The target was the bacterial Antitoxin SocA-like Panacea domain-containing protein.

Target sequence: MLKTHHREKLLNAIIFFASNTTKCGKTKLFKLLFLLDFDHFRATGRSVTGLDYYAWTMGPVPVELNGQLDEPSGDLFQAVSIVTEQVVDHQRLKVVPKREFDARFFSKRELHLLEDIAGRYRDSTADEMIEVTHAENGAWEKVWREGEGRNGLIDYNLALDDVDDRQRIEKAAEEYREIVRRLGTA

Starting minibinder sequence: MKKYKFKTKRDLLKLGMMVDFVVQGFLAAVSEELGISISSPEFKAILKEANKGANKFLKRFEVEK

In silico complex, binder last:
Amino acid sequence: MLKTHHREKLLNAIIFFASNTTKCGKTKLFKLLFLLDFDHFRATGRSVTGLDYYAWTMGPVPVELNGQLDEPSGDLFQAVSIVTEQVVDHQRLKVVPKREFDARFFSKRELHLLEDIAGRYRDSTADEMIEVTHAENGAWEKVWREGEGRNGLIDYNLALDDVDDRQRIEKAAEEYREIVRRLGTA
Amino acid sequence: MKKYKFKTKRDLLKLGMMVDFVVQGFLAAVSEELGISISSPEFKAILKEANKGANKFLKRFEVEK
């Protein structure tokens, strides 16, 4: 209640991506969420889901969500199922939605981003999604630095390196962070 | 330097992910048990040293040619 709609948006973004892409296991889901949050941050100085992402070998990982998906409970259990799927020479976790997408919590910009990302990467494999997040001079690569930054937090401001209006967006991000902090202390 | 070999690049990447997971667990325990903020200089130093060890460990492995 004291936080914004981050949790509701997270659950519904998971449902949206699981419903609107193929091959959506944990690895692909995490990359789709990363793109959503960082693309939105590039434009506005705000993430969509409020997740923190950490630099791992195969790209950014929202560590808290990763742990929750290992043993889903509460609202996450009600929103999705995690099933094991046999793929050629290994098993993969697949995310299966349990309920319909609820758009009420999202802005127009957020909805357009969800649709664009799902459309662009609909049939992408996990390996292709990893490559997208490993882009040269991308936010993940700047933290990872060939393993030197393993488990390092990927600062959202790293999404702003190529943005013309960087200083304005950084200022907006600081102002929003202060607002969220004040709400969390109530 | 002795090198241990895997048959596929994917298996080596899986080892890397296992190391990521173990190091993450270690860092989480450090923060919780020692009461060190993840933004502190102390935590950042521990993270840096843990990553140096992890990188040294992973350099002992490669993919068969």
């Amino acid at each position: 209640m004291l936080k914004t709609h981050h949790r509701e948006k997270l659950l519904n973004a998971i449902i949206f991506f699981a419903s609107n892409t193929t091959k959506c296991g944990k690895t692909k889901l995490f990359k789709l969420l990363f793109l959503l949050d960082f693309d939105h941050f590039r434009a506005t100085g705000r993430s969509v889901t409020g997740l923190d992402y950490y630099a791992w070998t195969m790209g950014p990982v929202p560590v808290e969500l990763n742990g929750q998906l290992d043993e889903p409970s509460g609202d996450l259990f009600q929103a999705v199922s995690i099933v094991t799927e046999q793929v050629v020479d290994h098993q993969r976790l697949k995310v299966v939605p349990k309920r319909e997408f609820d758009a009420r919590f999202f802005s127009k910009r957020e909805l357009h981003l969800l649709e664009d990302i799902a459309g662009r990467y609909r049939d992408s494999t996990a390996d292709e999604m990893i490559e997208v997040t490993h882009a040269e001079n991308g936010a993940w690569e700047k933290v990872w630095r060939e393993g030197e930054g393993r488990n390092g937090l990927i600062d959202y401001n790293l999404a702003l390196d190529d943005v013309d209006d960087r200083q304005r967006i950084e200022k907006a991000a600081e102002e929003y962070r202060e607002i969220v902090r004040r709400l969390g202390t109530a | 330097m002795k090198k241990y070999k895997f048959k596929t690049k994917r298996d080596l990447l899986k080892l890397g992910m296992m190391v990521d997971f173990v190091v993450q667990g270690f860092l989480a325990a450090v923060s919780e048990e020692l009461g060190i903020s993840i933004s502190s200089p102390e935590f950042k130093a521990i993270l840096k040293e843990a990553n140096k060890g992890a990188n040294k460990f992973l350099k002992r492995f490669e993919v068969e040619k």

Every structure here was predicted, and every binding outcome was computed from those structures rather than measured.

## Round 1: V23W

Let's talk about V23W. Val23, on the binder's first helix, rested against the target's Arg150, and swapping it for tryptophan left predicted binding about the same as in the starting design, which remained the current lead.

Trp23 only grazed the target's Asn151. The binder's Asp20 also stopped packing against Arg150, and its Gln24 against Asn151. The large ring apparently found room but no useful surface to cover.

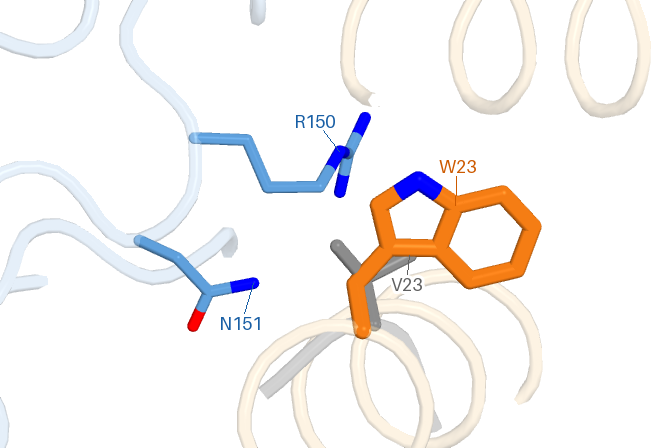
V23W near the target's Arg150 and Asn151, with the old side chain in gray, the new one in orange and target residues in blue. Here and below, any dashes link polar atoms that lie close in one sampled model; the text counts only contacts that most of the models share.

## Round 2: L47I

Leu47, on the binder's second helix, lightly brushed the target's Arg150 and Asn151. For the L47I variant, predicted affinity stayed level with the current lead, and the mutation was not kept.

Ile47 still brushed Arg150. Elsewhere, the hydrogen bond from the binder's Arg10 to the target's His90 disappeared, as did the packing of Asp20 on the target's Arg150 and of Gln24 on its Trp56. Rearranging a greasy side chain at the edge of contact seemed to matter little.

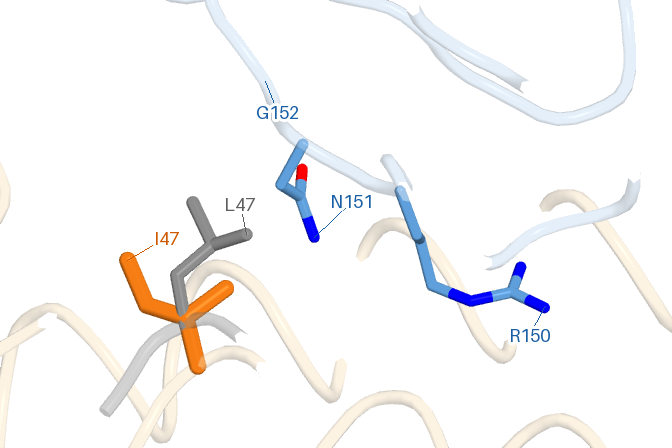
L47I beside the target's Arg150, Asn151 and Gly152.

## Round 3: I38V

Ile38 sat in a binder loop, with no lasting contact with the target. With I38V in place, the binder was expected to bind about as well as the current lead, which stayed unchanged.

Val38 made no steady contact either, so removing a methyl group here probably had little to affect. The bond between the binder's Arg10 and the target's His90 vanished again, suggesting that it was dispensable.

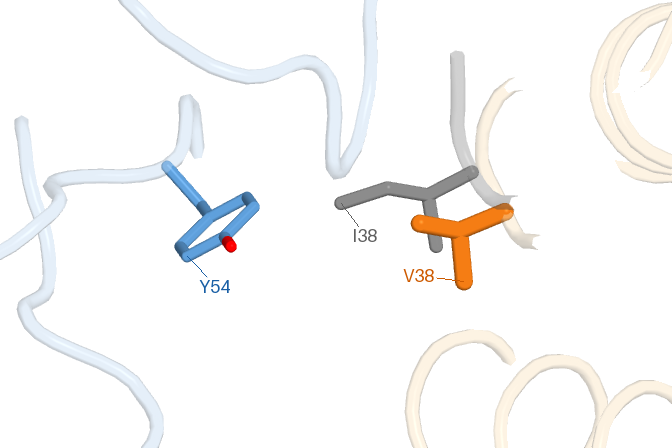
I38V, shown with the target's Tyr54.

## Round 4: L47V

L47V shortened the binder side chain that skimmed the target's Arg150 and Asn151. The computed verdict was neutral for binding, and Leu47 stayed.

Val47 had no stable contact with the target, and the binder's Arg10 again let go of the target's His90. Since leucine, isoleucine and valine all fared alike, the leucine's light touch was probably contributing little.

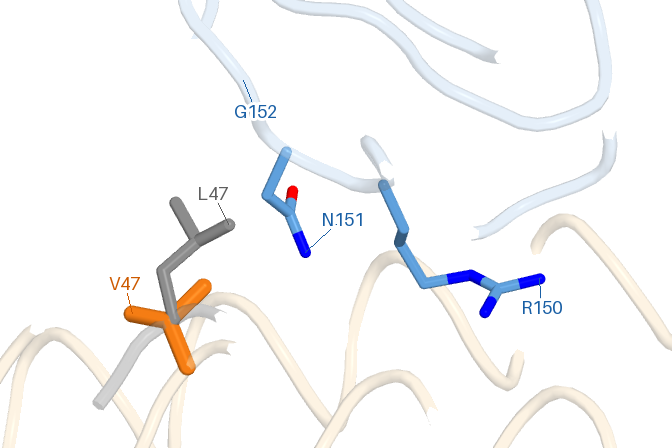
L47V alongside the target's Arg150, Asn151 and Gly152.

## Round 5: G16D

G16D added an acidic side chain to the binder's first helix, where the backbone of Gly16 hydrogen-bonded to the target's Thr57. In the model, binding dropped far below the current lead, and the mutation was discarded.

No reliable bound arrangement emerged, so there were no new contacts to inspect. Glycine has no side chain and lets a helix approach its partner very closely. Aspartate may have crowded that approach or forced a charge into a tight space.

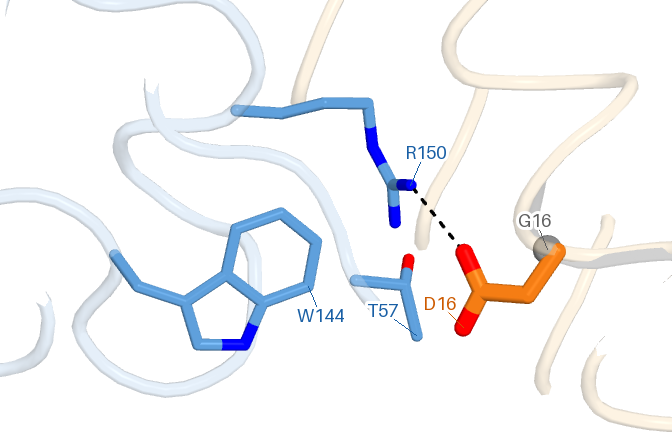
G16D with the target's Thr57, Trp144 and Arg150.

## Round 6: D20Q

Next came D20Q. The binder's Asp20, on the first helix, formed a salt bridge with the target's Arg150 and hydrogen-bonded to both the side chain and backbone of Thr57. Its own backbone bonded to the target's Asn151, and it packed against Trp56, Thr57 and Arg150. The mutation hurt predicted binding badly and was dropped.

The model could not place this binder with confidence. Glutamine is neutral and longer than aspartate, so it would forfeit the salt bridge and probably misalign the hydrogen bonds.

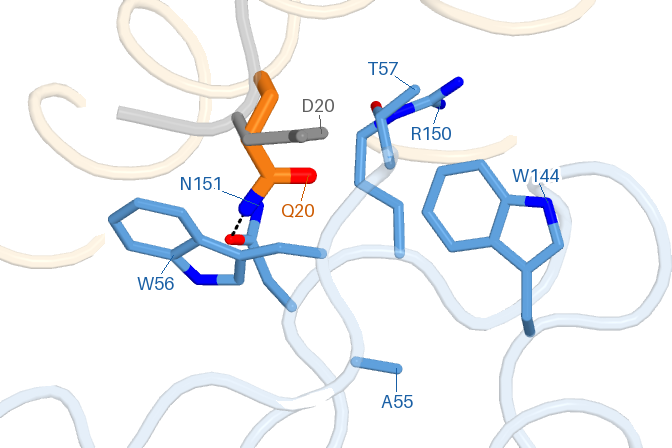
D20Q among the target's Trp56, Thr57, Arg150 and Asn151.

## Round 7: N51H

Asn51, on the binder's second helix, lay against the target's Glu148 and Arg150 and hydrogen-bonded to the backbone of both. For the N51H variant, predicted affinity fell steeply, leaving the current lead in place.

The bound position was too uncertain to interpret. Asparagine's small amide can donate and accept hydrogen bonds, which suits exposed loop backbone. Histidine is also polar, but its ring probably could not reproduce that geometry.

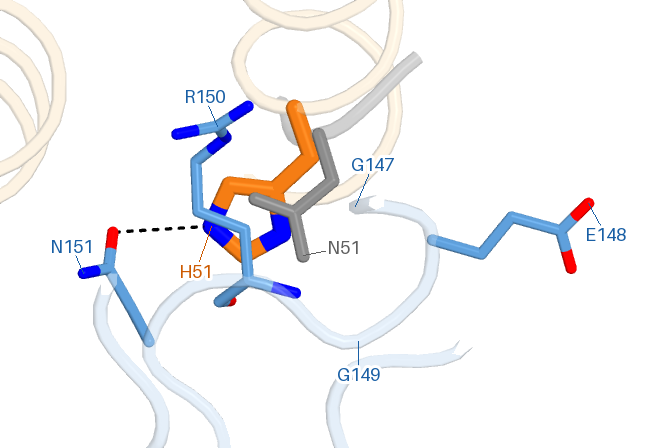
N51H beside the target's loop from Gly147 to Asn151.

## Round 8: V19F and D20N

This round changed neighbors on the binder's first helix. Val19 packed on the target's Arg150, while Asp20 linked that arginine to Thr57 and also met Trp56 and Asn151. With V19F and D20N in place, the binder was expected to bind far more weakly than the current lead, and neither was kept.

No trustworthy complex was obtained. Asparagine preserves aspartate's size but removes its charge, while phenylalanine might crowd Arg150. Either or both could have been responsible.

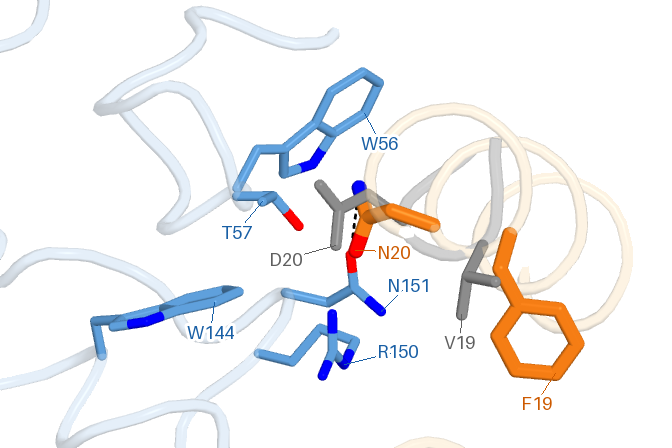
V19F and D20N with the target's Trp56, Thr57, Trp144, Arg150 and Asn151.

## Round 9: F21M

F21M replaced a ring on the binder's first helix that leaned on the target's Trp56. The change came out neutral for predicted binding, so the current lead retained Phe21.

Met21 packed against the same tryptophan, and only the bond from the binder's Arg10 to the target's His90 was lost. This spot appeared to accept a flexible hydrophobic chain as readily as an aromatic ring.

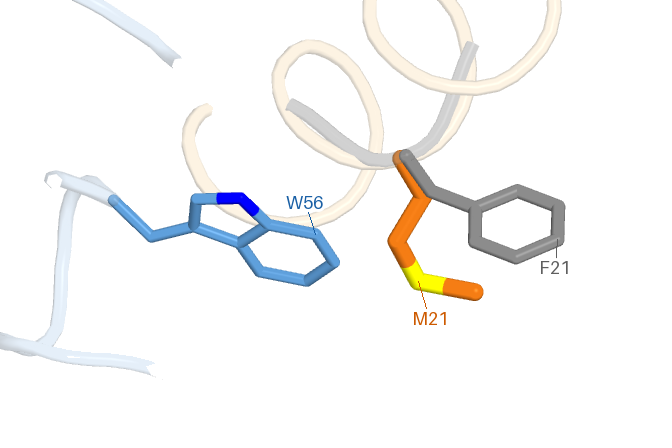
F21M against the target's Trp56.

## Round 10: K14G and L58K

K14G removed a side chain on the binder's first helix that grazed the target's Met58 and His90. L58K replaced a leucine on its second helix that just reached the target's Arg150. According to the model, binding moved downward from the current lead, and the pair was rejected.

Gly14 still grazed the target's Met58, while the binder's new Lys58 put a positive charge near the positive Arg150. The Arg10 bond to the target's His90 was also lost. Charge repulsion was a plausible cause, but glycine tends to destabilize helices, and the effects could not be separated.

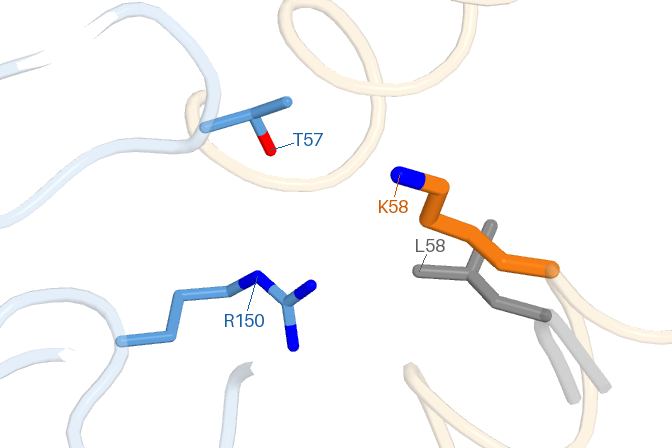
L58K with the target's Thr57 and Arg150.

## Round 11: D20E

Consider D20E, which kept the charge but lengthened the binder side chain joining the target's Thr57 and Arg150. It weakened predicted binding, and Asp20 stayed in the current lead.

Again the model settled on no dependable placement, though the drop was smaller than with glutamine. That suggested the negative charge had value, while aspartate's shorter reach was needed to engage both target residues together.

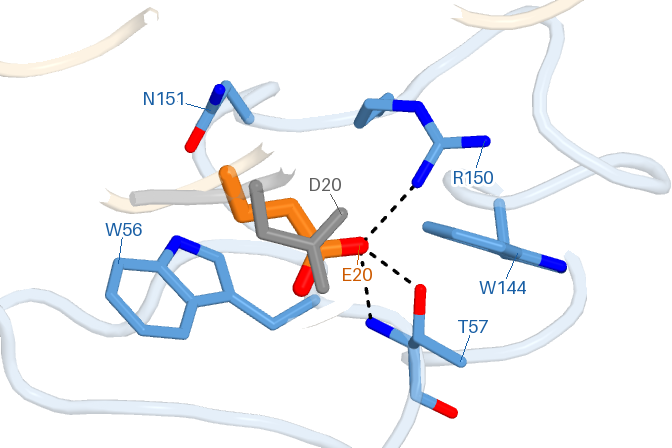
D20E among the target's Trp56, Thr57, Trp144, Arg150 and Asn151.

## Round 12: N51F

N51F put an aromatic ring where the binder's Asn51 bonded to the backbone of the target's Glu148 and Arg150. Predicted affinity fell relative to the current lead, and the variant was set aside.

The binder shifted, with Phe51 packing on the target's Trp56, Arg150 and Asn151. The binder's Phe21 gained contact with the target's Met58, and Gln24 hydrogen-bonded to Asn66 and the backbone of Val63. Meanwhile, the binder's Leu13, Met17 and Arg10 lost their contacts with Met58, Trp56 and His90, respectively. The new arrangement apparently could not make up for these losses and the missing backbone bonds at position 51.

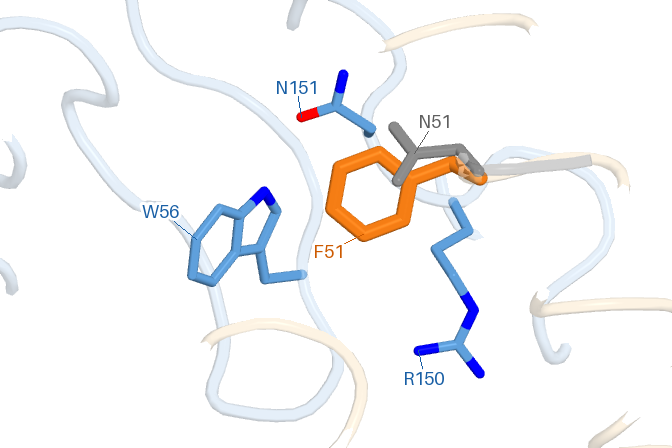
N51F with the target's Trp56, Arg150 and Asn151, showing the old binder laid onto the new pose.

## Round 13: N51L

N51L exchanged the binder's amide, bonded to the target's Glu148 and Arg150 backbone, for a nonpolar side chain of similar size. With it, the binder was expected to bind much worse than the current lead, so Asn51 remained.

The model offered no convincing complex. Histidine, phenylalanine and leucine had now all fallen short, pointing to asparagine's particular hydrogen-bonding geometry as the likely requirement. Phenylalanine may have suffered less because it found alternative packing.

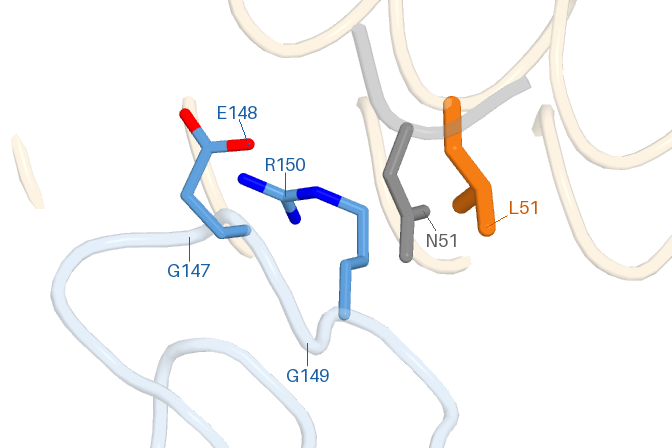
N51L next to the target's Gly147, Glu148, Gly149 and Arg150.

## Round 14: L47Y

L47Y returned to the binder leucine that made glancing contact with the target's Arg150 and Asn151. The computed verdict was stabilizing for binding, and this variant became the current lead.

Tyr47 hydrogen-bonded to the backbone of the target's Gly149 and Arg150, although the binder's Asp20 stopped packing on Arg150. Tyrosine's long, hydroxyl-tipped ring probably made the difference by reaching polar groups that leucine, isoleucine and valine could not bond to.

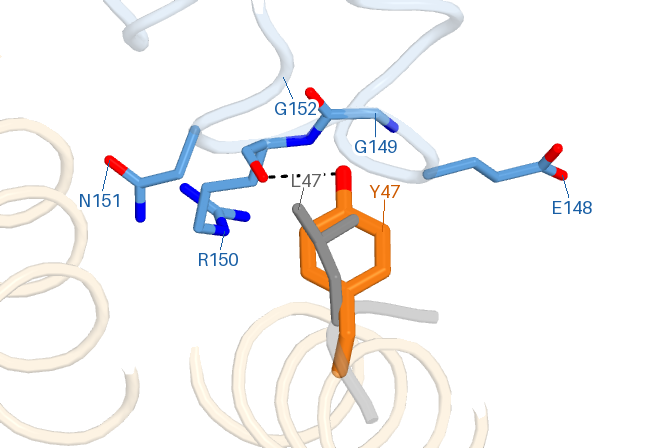
L47Y beside the target's loop from Glu148 to Gly152.

## Round 15: M17N

On the current lead's first helix, Met17 packed against the target's Trp56, Thr57 and Met58. With M17N, modelled binding moved upward, and the mutation joined L47Y in the current lead.

Asn17 hydrogen-bonded to the backbone of the target's Thr57 and Met58 while still packing on Met58. The binder's Asp20 regained its packing on the target's Arg150 but lost that on Thr57, and Val23 came off Arg150. Despite its hydrophobic side chains, this target loop seemed to reward a partner for its exposed backbone.

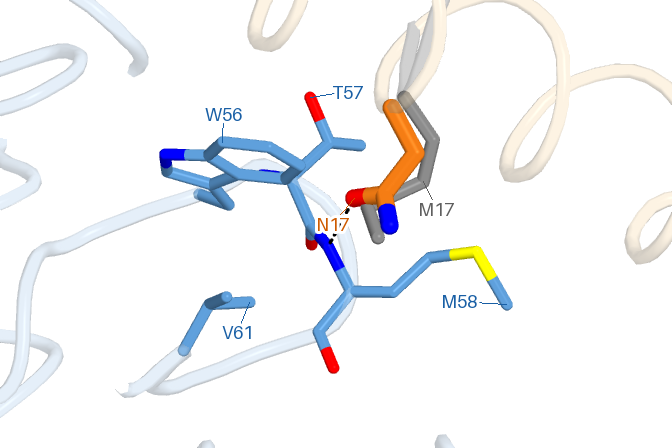
M17N with the target's Trp56, Thr57, Met58 and Val61.

## Round 16: I38K and E42A

Now for I38K, in the binder's loop, and E42A, on its second helix. Neither original residue touched the target consistently. Together the mutations helped predicted binding, and both were carried into the current lead.

Lys38 and Ala42 made no steady target contacts either, so the interface did not explain the gain. A change in overall charge or helix stability was possible, but neither mutation could be credited alone.

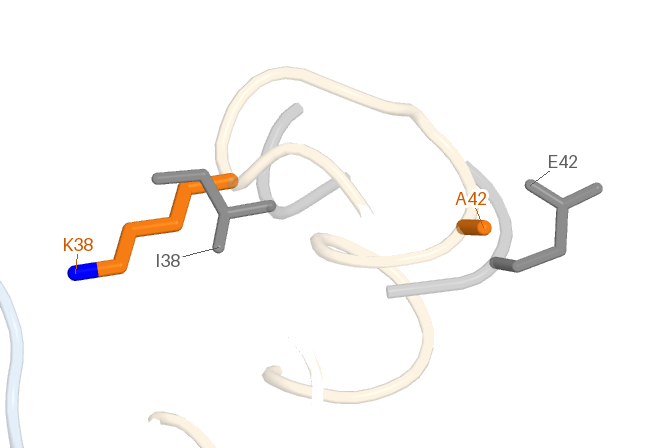
I38K and E42A, with no target residue close enough to be drawn.

## What the target wanted

The best design combined L47Y, M17N, I38K and E42A. It had a confidently modelled interface and was predicted to bind far better than the start.

Final sequence: MKKYKFKTKRDLLKLGNMVDFVVQGFLAAVSEELGISKSSPAFKAIYKEANKGANKFLKRFEVEK

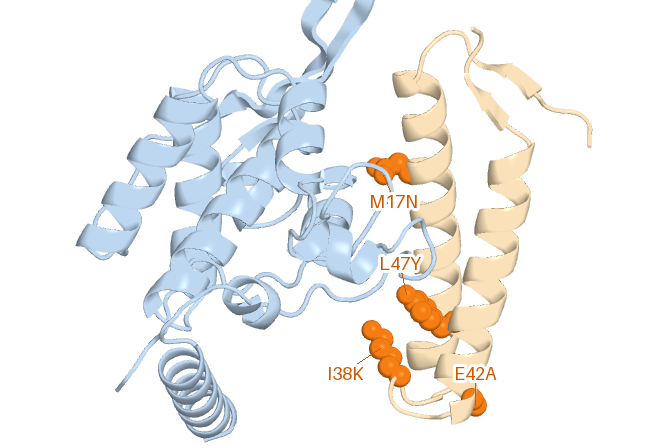
The final complex, with the target in pale blue, the binder in pale orange and side chains that differ from the start as orange spheres.

The predictions favored polar side chains that reached the backbone of two target loops. At the loop from Trp56 to Met58, the binder did best with glycine at 16, asparagine at 17 and a short, negative aspartate at 20, which linked Thr57 to Arg150. At the loop from Gly147 to Asn151, it did best with tyrosine at 47 and asparagine at 51, accompanied by hydrogen bonds from its Asn55 to Gly147 and Arg150.

Around that core, the binder's Leu13, Lys14, Phe21, Gln24 and Ala54 supplied packing, and its Arg10 formed a salt bridge with the target's Asp127. Binder position 21 accepted either phenylalanine or methionine, while extra bulk at 23 brought no predicted benefit.

The predictions argued against aspartate at binder position 16, a longer or neutral side chain at 20, and a ring or greasy residue at 51. More tentatively, since these were only tested together, they discouraged glycine at 14 and a positive charge near the target's Arg150.